Side-chain substitutions in a minibinder against an ADF-H domain protein

The starting design was a helical minibinder of 75 residues, modelled with its second and third helices lying against an ADF-H domain-containing protein from Autobranchia.

Target sequence: MAQNVQVCEVPQEVVDKLKKFRFRKEKNIAAIMLKVEKKTMKIIIEEEFDDCTIDELQAELPASQPRYLVISYVRHHDDGRVSYPLCFVFSSPVGCHPEQQMMYAGSVLCLIQTLGLTKTFDIRNPEEFDEEWLLQQLGKV

Starting binder sequence: GKEKEKKKEKRKGRRERKKKLKKYRKILPKDYVDAMYALHRFLYEKLKASGKYSEEEIEDLADDVVVQAAERLLQ

Every structure here was computed, and every effect on binding was judged from a model's assessment of the interface, without any measurement.

The binder's second helix ran from Y32 and A35, near the target's helical residues P98 and M102, to F42, which met the target's V7, M41 and M103. On the third helix, the binder's L61 and V65 touched the target's V5, L73 lay against its Q101, M102 and A105, and R72 formed a salt bridge with its D122. Each variant was made from the current lead, the best design up to that point, and compared with it.

1. Q68→N came out ahead in the prediction and became the current lead. Both the glutamine and the asparagine rested against the target's L109. The substitution kept the amide and shortened its reach by one carbon, which may have suited the space, but the contacts showed no clear cause for the gain.

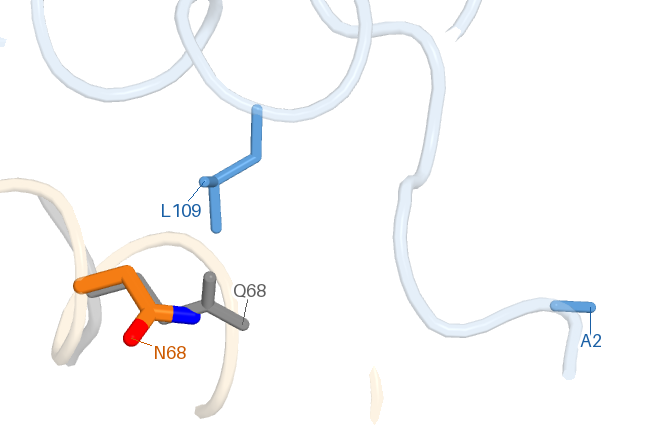
Q68→N beside the target's A2 and L109, with the old side chain gray, the new one orange and target residues blue. Here and below, any dashes link polar atoms that lie close in one sampled model; the text counts only contacts that most of the models share.

2. With A38→F and L61→Q together, predicted affinity was much higher, and both were carried forward. On the second helix, alanine had reached only the target's E99, whereas phenylalanine also covered M103, which the binder's L39 stopped touching. On the third, leucine had packed against the target's Q3 and V5, while glutamine only grazed V5. An aromatic ring on methionine is a plausible source of the gain, although neither substitution was tried alone.

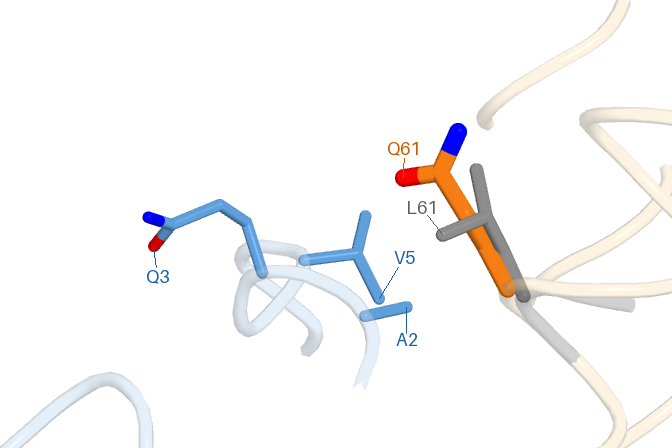
L61→Q with the target's A2, Q3 and V5.

3. A35→Y made the binder far less likely to bind, by the model. The alanine had nestled against the target's P98, E99 and M102, and with tyrosine there the model could not place the binder reliably. The helices probably approached too closely here to admit a ring.

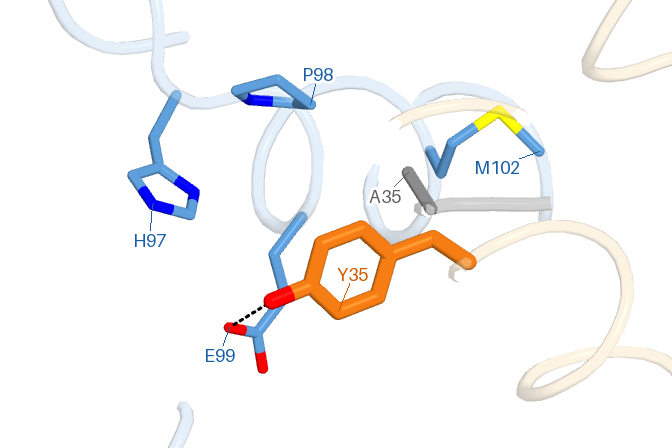
A35→Y with the target's H97, P98, E99 and M102.

4. The variant combining F38→Y, F42→Q and Q75→L fell behind in the prediction. Tyrosine kept the contacts with the target's E99 and M103. Glutamine at 42, however, lost V7 and only brushed M41 and M103, and leucine at the binder's tip gave up a hydrogen bond to the target's D122 for a faint touch on R124. Either the thinner hydrophobic packing or the lost bond could have been responsible.

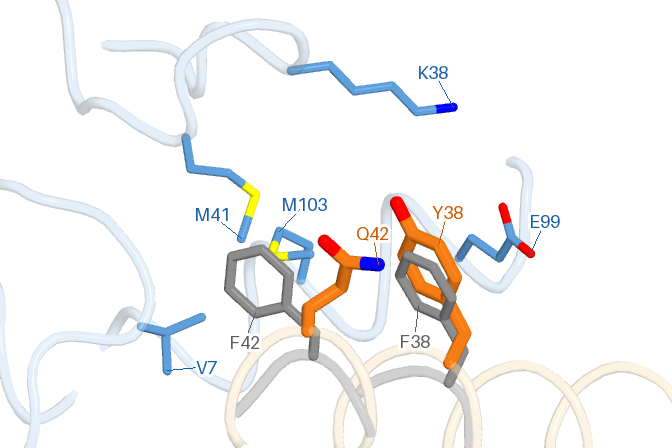
F42→Q and F38→Y with the target's V7, K38, M41, E99 and M103.

5. D64→Q left predicted affinity essentially unchanged and was not kept. Aspartate on the third helix had skimmed the target's M1 and A2, while glutamine packed on M1. Nearby, the binder's Y53 reached the target's V5, D60 met M1, and Q61 hydrogen-bonded to the backbone of N4. These additions along the target's N-terminal tail brought no net benefit.

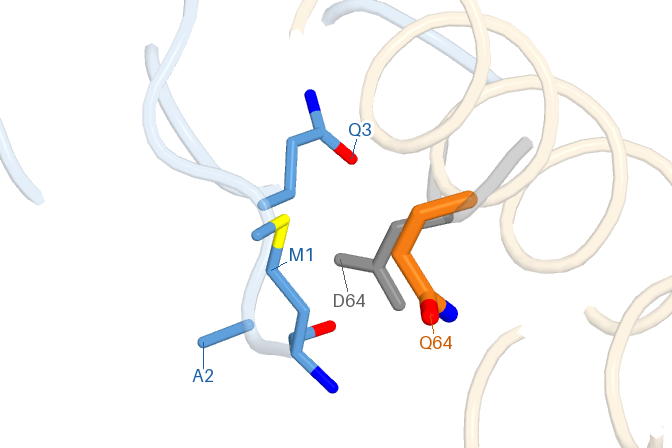
D64→Q with the target's M1, A2 and Q3.

6. Pairing A35→Y with K46→R put the variant far behind in the prediction. No dependable pose emerged to replace the lead's, in which A35 fitted against the target helix and K46 hydrogen-bonded to the backbone of the target's Q6 and V7. Tyrosine at 35 had done the same alone, so little could be learned about the arginine.

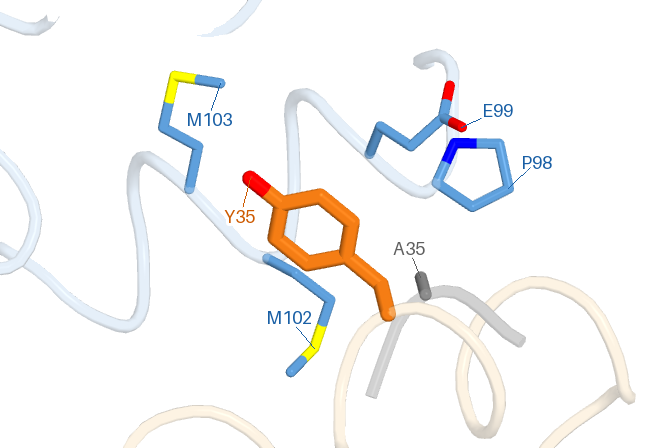
A35→Y with the target's P98, E99, M102 and M103.

7. R14→K, E16→K and D64→Q together raised predicted affinity, and this variant became the current lead. Positions 14 and 16, on the first helix, had no consistent contact with the target before or after, and Q64 skimmed M1 and A2 as aspartate had. The binder's Y53 gained the target's V5, Q61 packed on N4 and bonded to its backbone, and V65 lost G106. Similar gains had accompanied D64→Q alone without benefit, so the contacts left the improvement unexplained.

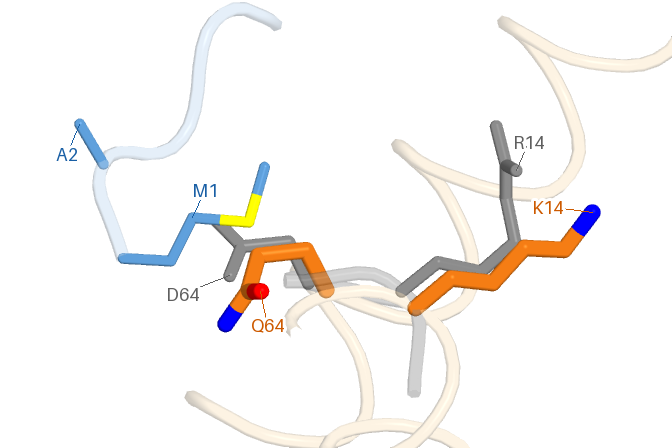
D64→Q and R14→K, with the target's M1 and A2.

8. For Y32→E, Y53→F and A69→M, predicted affinity was far lower. The model found no convincing arrangement of the two chains. In the lead, Y32 had packed on the target's P98 and Q101 and hydrogen-bonded to Q101, the loop residue Y53 had touched V5, and A69 had faced A105. Losing the ring at 32 or crowding position 69 might have been the cause, but the effects could not be separated.

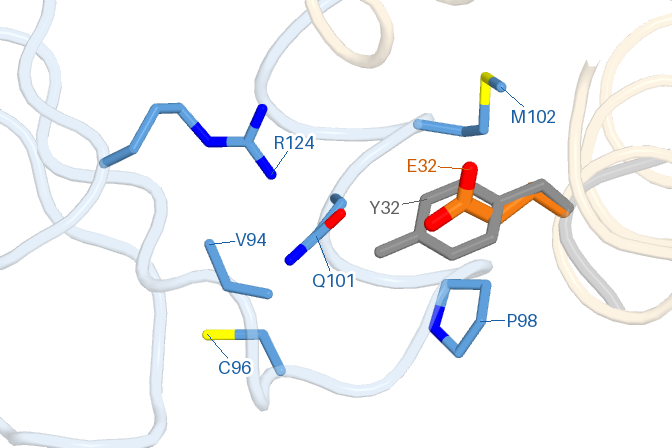
Y32→E, laid onto the earlier design's pose, with the target's V94, C96, P98, Q101, M102 and R124.

9. A35→I came out far behind in the prediction. As with tyrosine, alanine's fit against the target's P98, E99 and M102 gave way to an uncertain pose. Isoleucine is hydrophobic and has no ring, which suggested that added bulk itself was the difficulty.

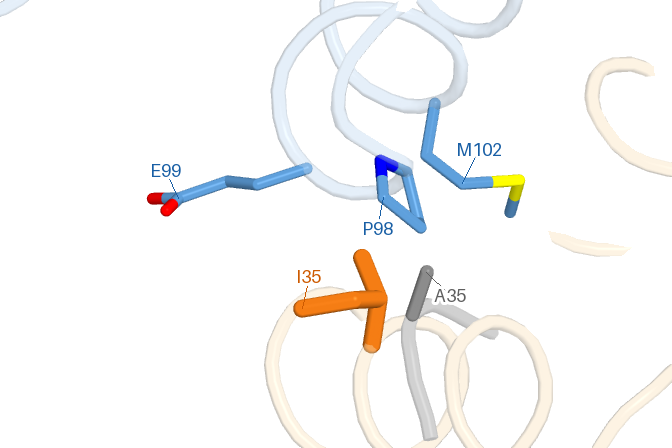
A35→I with the target's P98, E99 and M102.

10. After Q64→E, the binder was about as likely to bind, by the model, and the lead stood. Glutamate lost the light touch on the target's M1 and A2. The binder's Y53 let go of V5 and Q61 let go of N4, while V65 regained G106. These particular tail contacts therefore seemed dispensable.

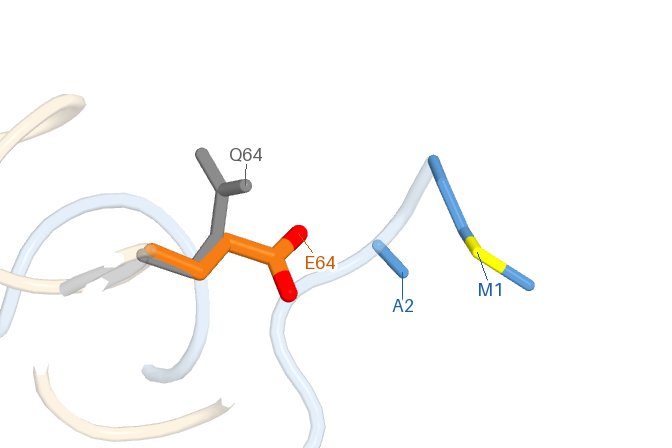
Q64→E with the target's M1 and A2.

11. Q64→Y lowered predicted affinity. The tyrosine lay on the target's L109, whereas glutamine had grazed M1 and A2. The surrounding contacts shifted just as they had with glutamate, where there was no penalty, so those shifts did not explain the decline. The large ring may have fitted less well than an acid or an amide.

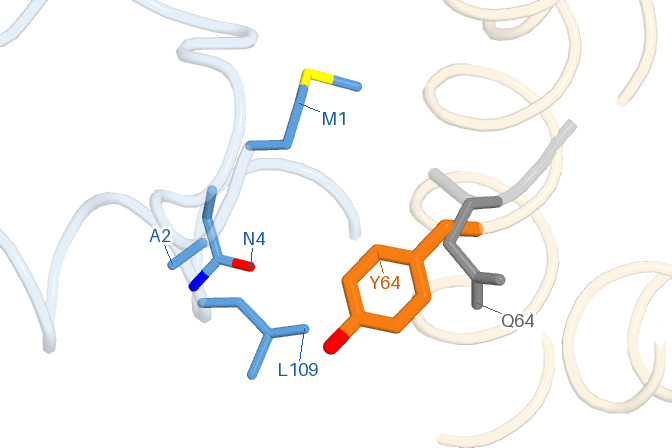
Q64→Y with the target's M1, A2, N4 and L109.

12. A70→I, R72→N and L73→E, all on the third helix, left the variant far behind in the prediction. Isoleucine firmed up a marginal contact with the target's M102. Asparagine lost arginine's salt bridge to D122 and its packing on F90, and only brushed A105, V108 and L109. Glutamate gained a hydrogen bond to S92 and a salt bridge to R124 but left Q101 and M102, while the binder's Y32 and M36 also lost packing on those residues. The new polar links apparently could not repay these losses.

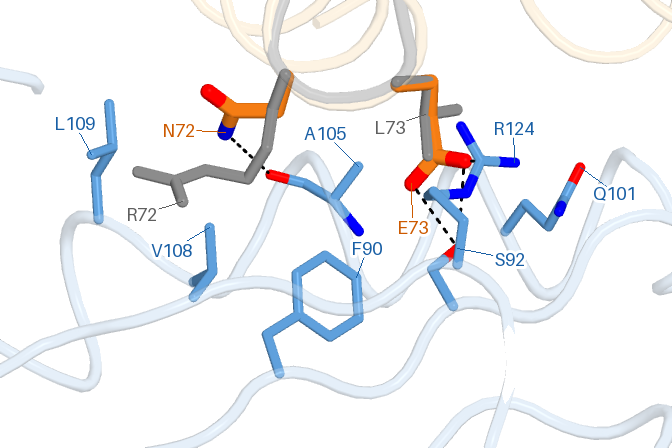
L73→E and R72→N with the target's F90, S92, Q101, A105, V108, L109 and R124.

13. Predicted affinity was much lower with F38→Y and L73→K. Tyrosine again preserved the contacts with the target's E99 and M103. Leucine had packed on Q101, M102 and A105 and made a backbone hydrogen bond to R124, but lysine merely grazed Q101, M102 and R124. A positive charge in this largely nonpolar spot, next to an arginine, was the likelier culprit, though a cost from the tyrosine could not be excluded.

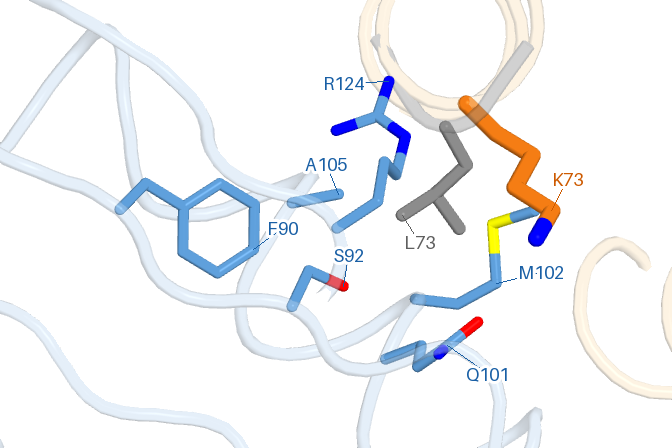
L73→K with the target's F90, S92, Q101, M102, A105 and R124.

14. F42→Y finished level with the current lead in the prediction and was not adopted. The ring still covered the target's V7, M41 and M103, and the new hydroxyl allowed a hydrogen bond to the backbone of V7. That bond may only have offset the cost of taking the hydroxyl out of water.

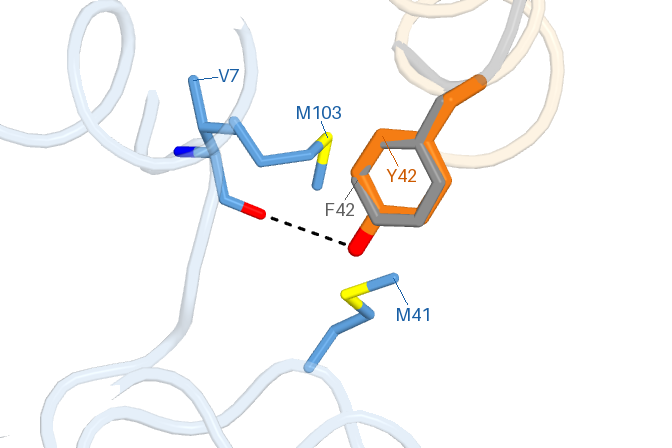
F42→Y with the target's V7, M41 and M103.

15. The variant carrying N68→D and L73→A was much less likely to bind, by the model. Aspartate stayed on the target's L109 but lost the hydrogen bond to Q3 that asparagine made in the current lead. Alanine kept the backbone bond to R124 and none of leucine's packing. Every replacement of L73 had thinned that packing in a variant that fared much worse, which pointed to the leucine's importance, although it was never changed alone.

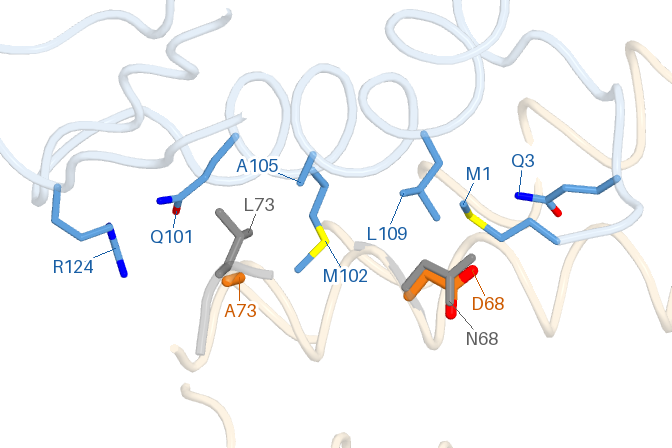
L73→A and N68→D with the target's M1, Q3, Q101, M102, A105, L109 and R124.

16. With A35→V, L47→Y and A69→K, predicted affinity dropped sharply. The binder had no trustworthy placement. All three substitutions enlarged residues that had touched the target: A35 at P98, E99 and M102, L47 at V5, and A69 at A105. Crowding was a reasonable inference, but valine's own share remained unknown.

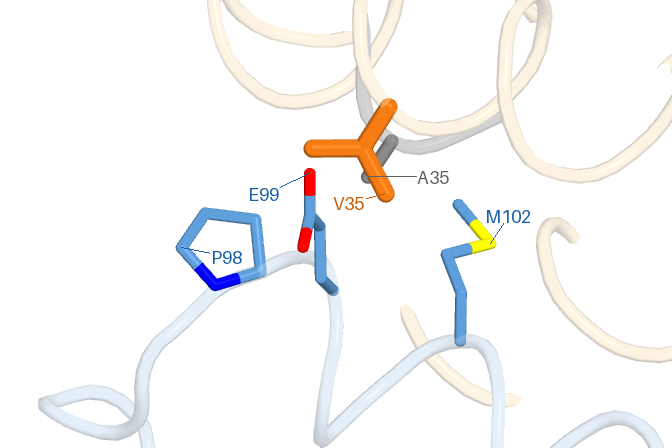
A35→V, laid onto the earlier design's pose, with the target's P98, E99 and M102.

17. D31→E made no appreciable difference to predicted affinity, so aspartate stayed. Both acids rested on the target's P98, and this position at the edge of the interface seemed to have room for an extra carbon.

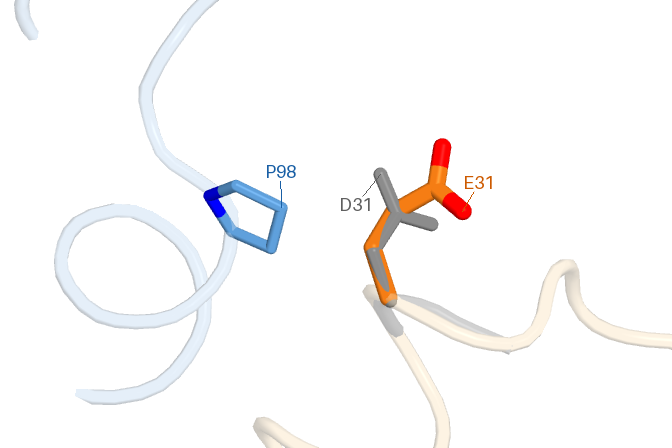
D31→E with the target's P98.

18. A35→Y with Q61→M trailed the current lead by a wide margin in the prediction. The pose became unreliable, leaving no way to tell whether methionine could replace glutamine's contacts with the target's N4 and V5. The tyrosine, presumably too large for alanine's place, was enough to account for the result.

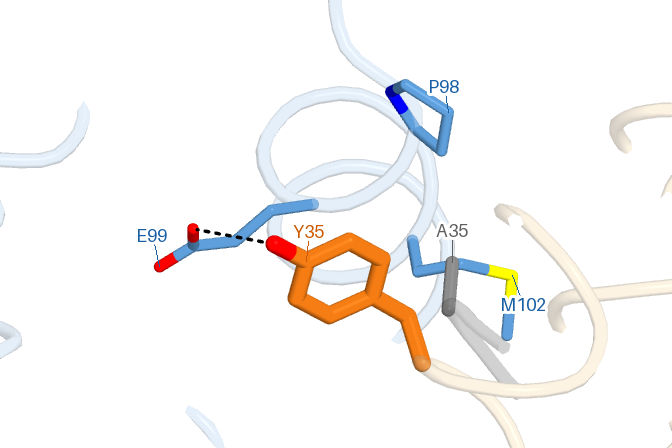
A35→Y with the target's P98, E99 and M102.

19. D31→F and A35→Y gave a variant far less likely to bind, by the model. Both original residues had touched the target's P98, and with rings in their places the model settled on no credible complex. Phenylalanine can stack on proline, but any such benefit would have been hidden by the tyrosine at 35.

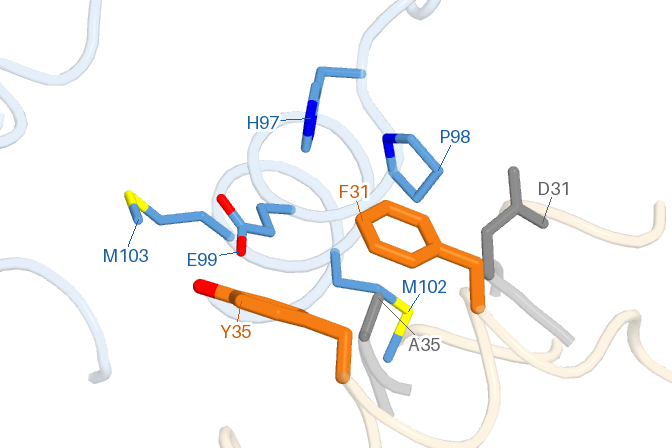
A35→Y and D31→F with the target's H97, P98, E99, M102 and M103.

The best design overall was variant 7, which carried R14→K, E16→K, A38→F, L61→Q, D64→Q and Q68→N. Its interface was modelled with confidence, and its predicted affinity was far higher than that of the starting design.

Final binder sequence: GKEKEKKKEKRKGKRKRKKKLKKYRKILPKDYVDAMYFLHRFLYEKLKASGKYSEEEIEDQADQVVVNAAERLLQ

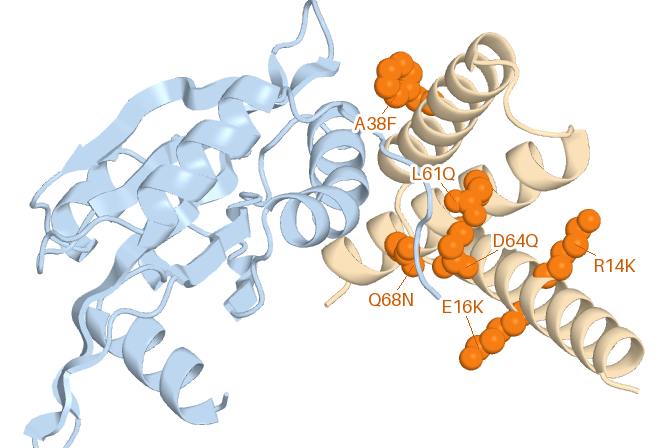
The whole final complex, with the target pale blue, the binder pale orange and side chains that differ from the start as orange spheres.

For this target, the predictions favored close, largely nonpolar packing around its helix bearing P98, M102, M103 and A105. The clearest preference was for alanine at binder position 35, where tyrosine and isoleucine each undid the modelled pose. The better designs also had phenylalanine at 38 over the target's M103, an aromatic ring at 42 across V7, M41 and M103, leucine at 73 against M102 and A105, and arginine at 72 paired with D122. They retained Y32 and a small residue at 69. Apart from the tolerance for tyrosine at 42, support for those choices came from combined substitutions.

Toward the target's N-terminal tail, the predictions favored asparagine over glutamine at binder position 68, accepted glutamine at 61, and allowed an acid or an amide at 64. They argued against bulk at 35, tyrosine at 64 and, less directly, a charged or very small side chain at 73. An extra hydrogen bond or tail contact was not in itself enough to raise predicted affinity.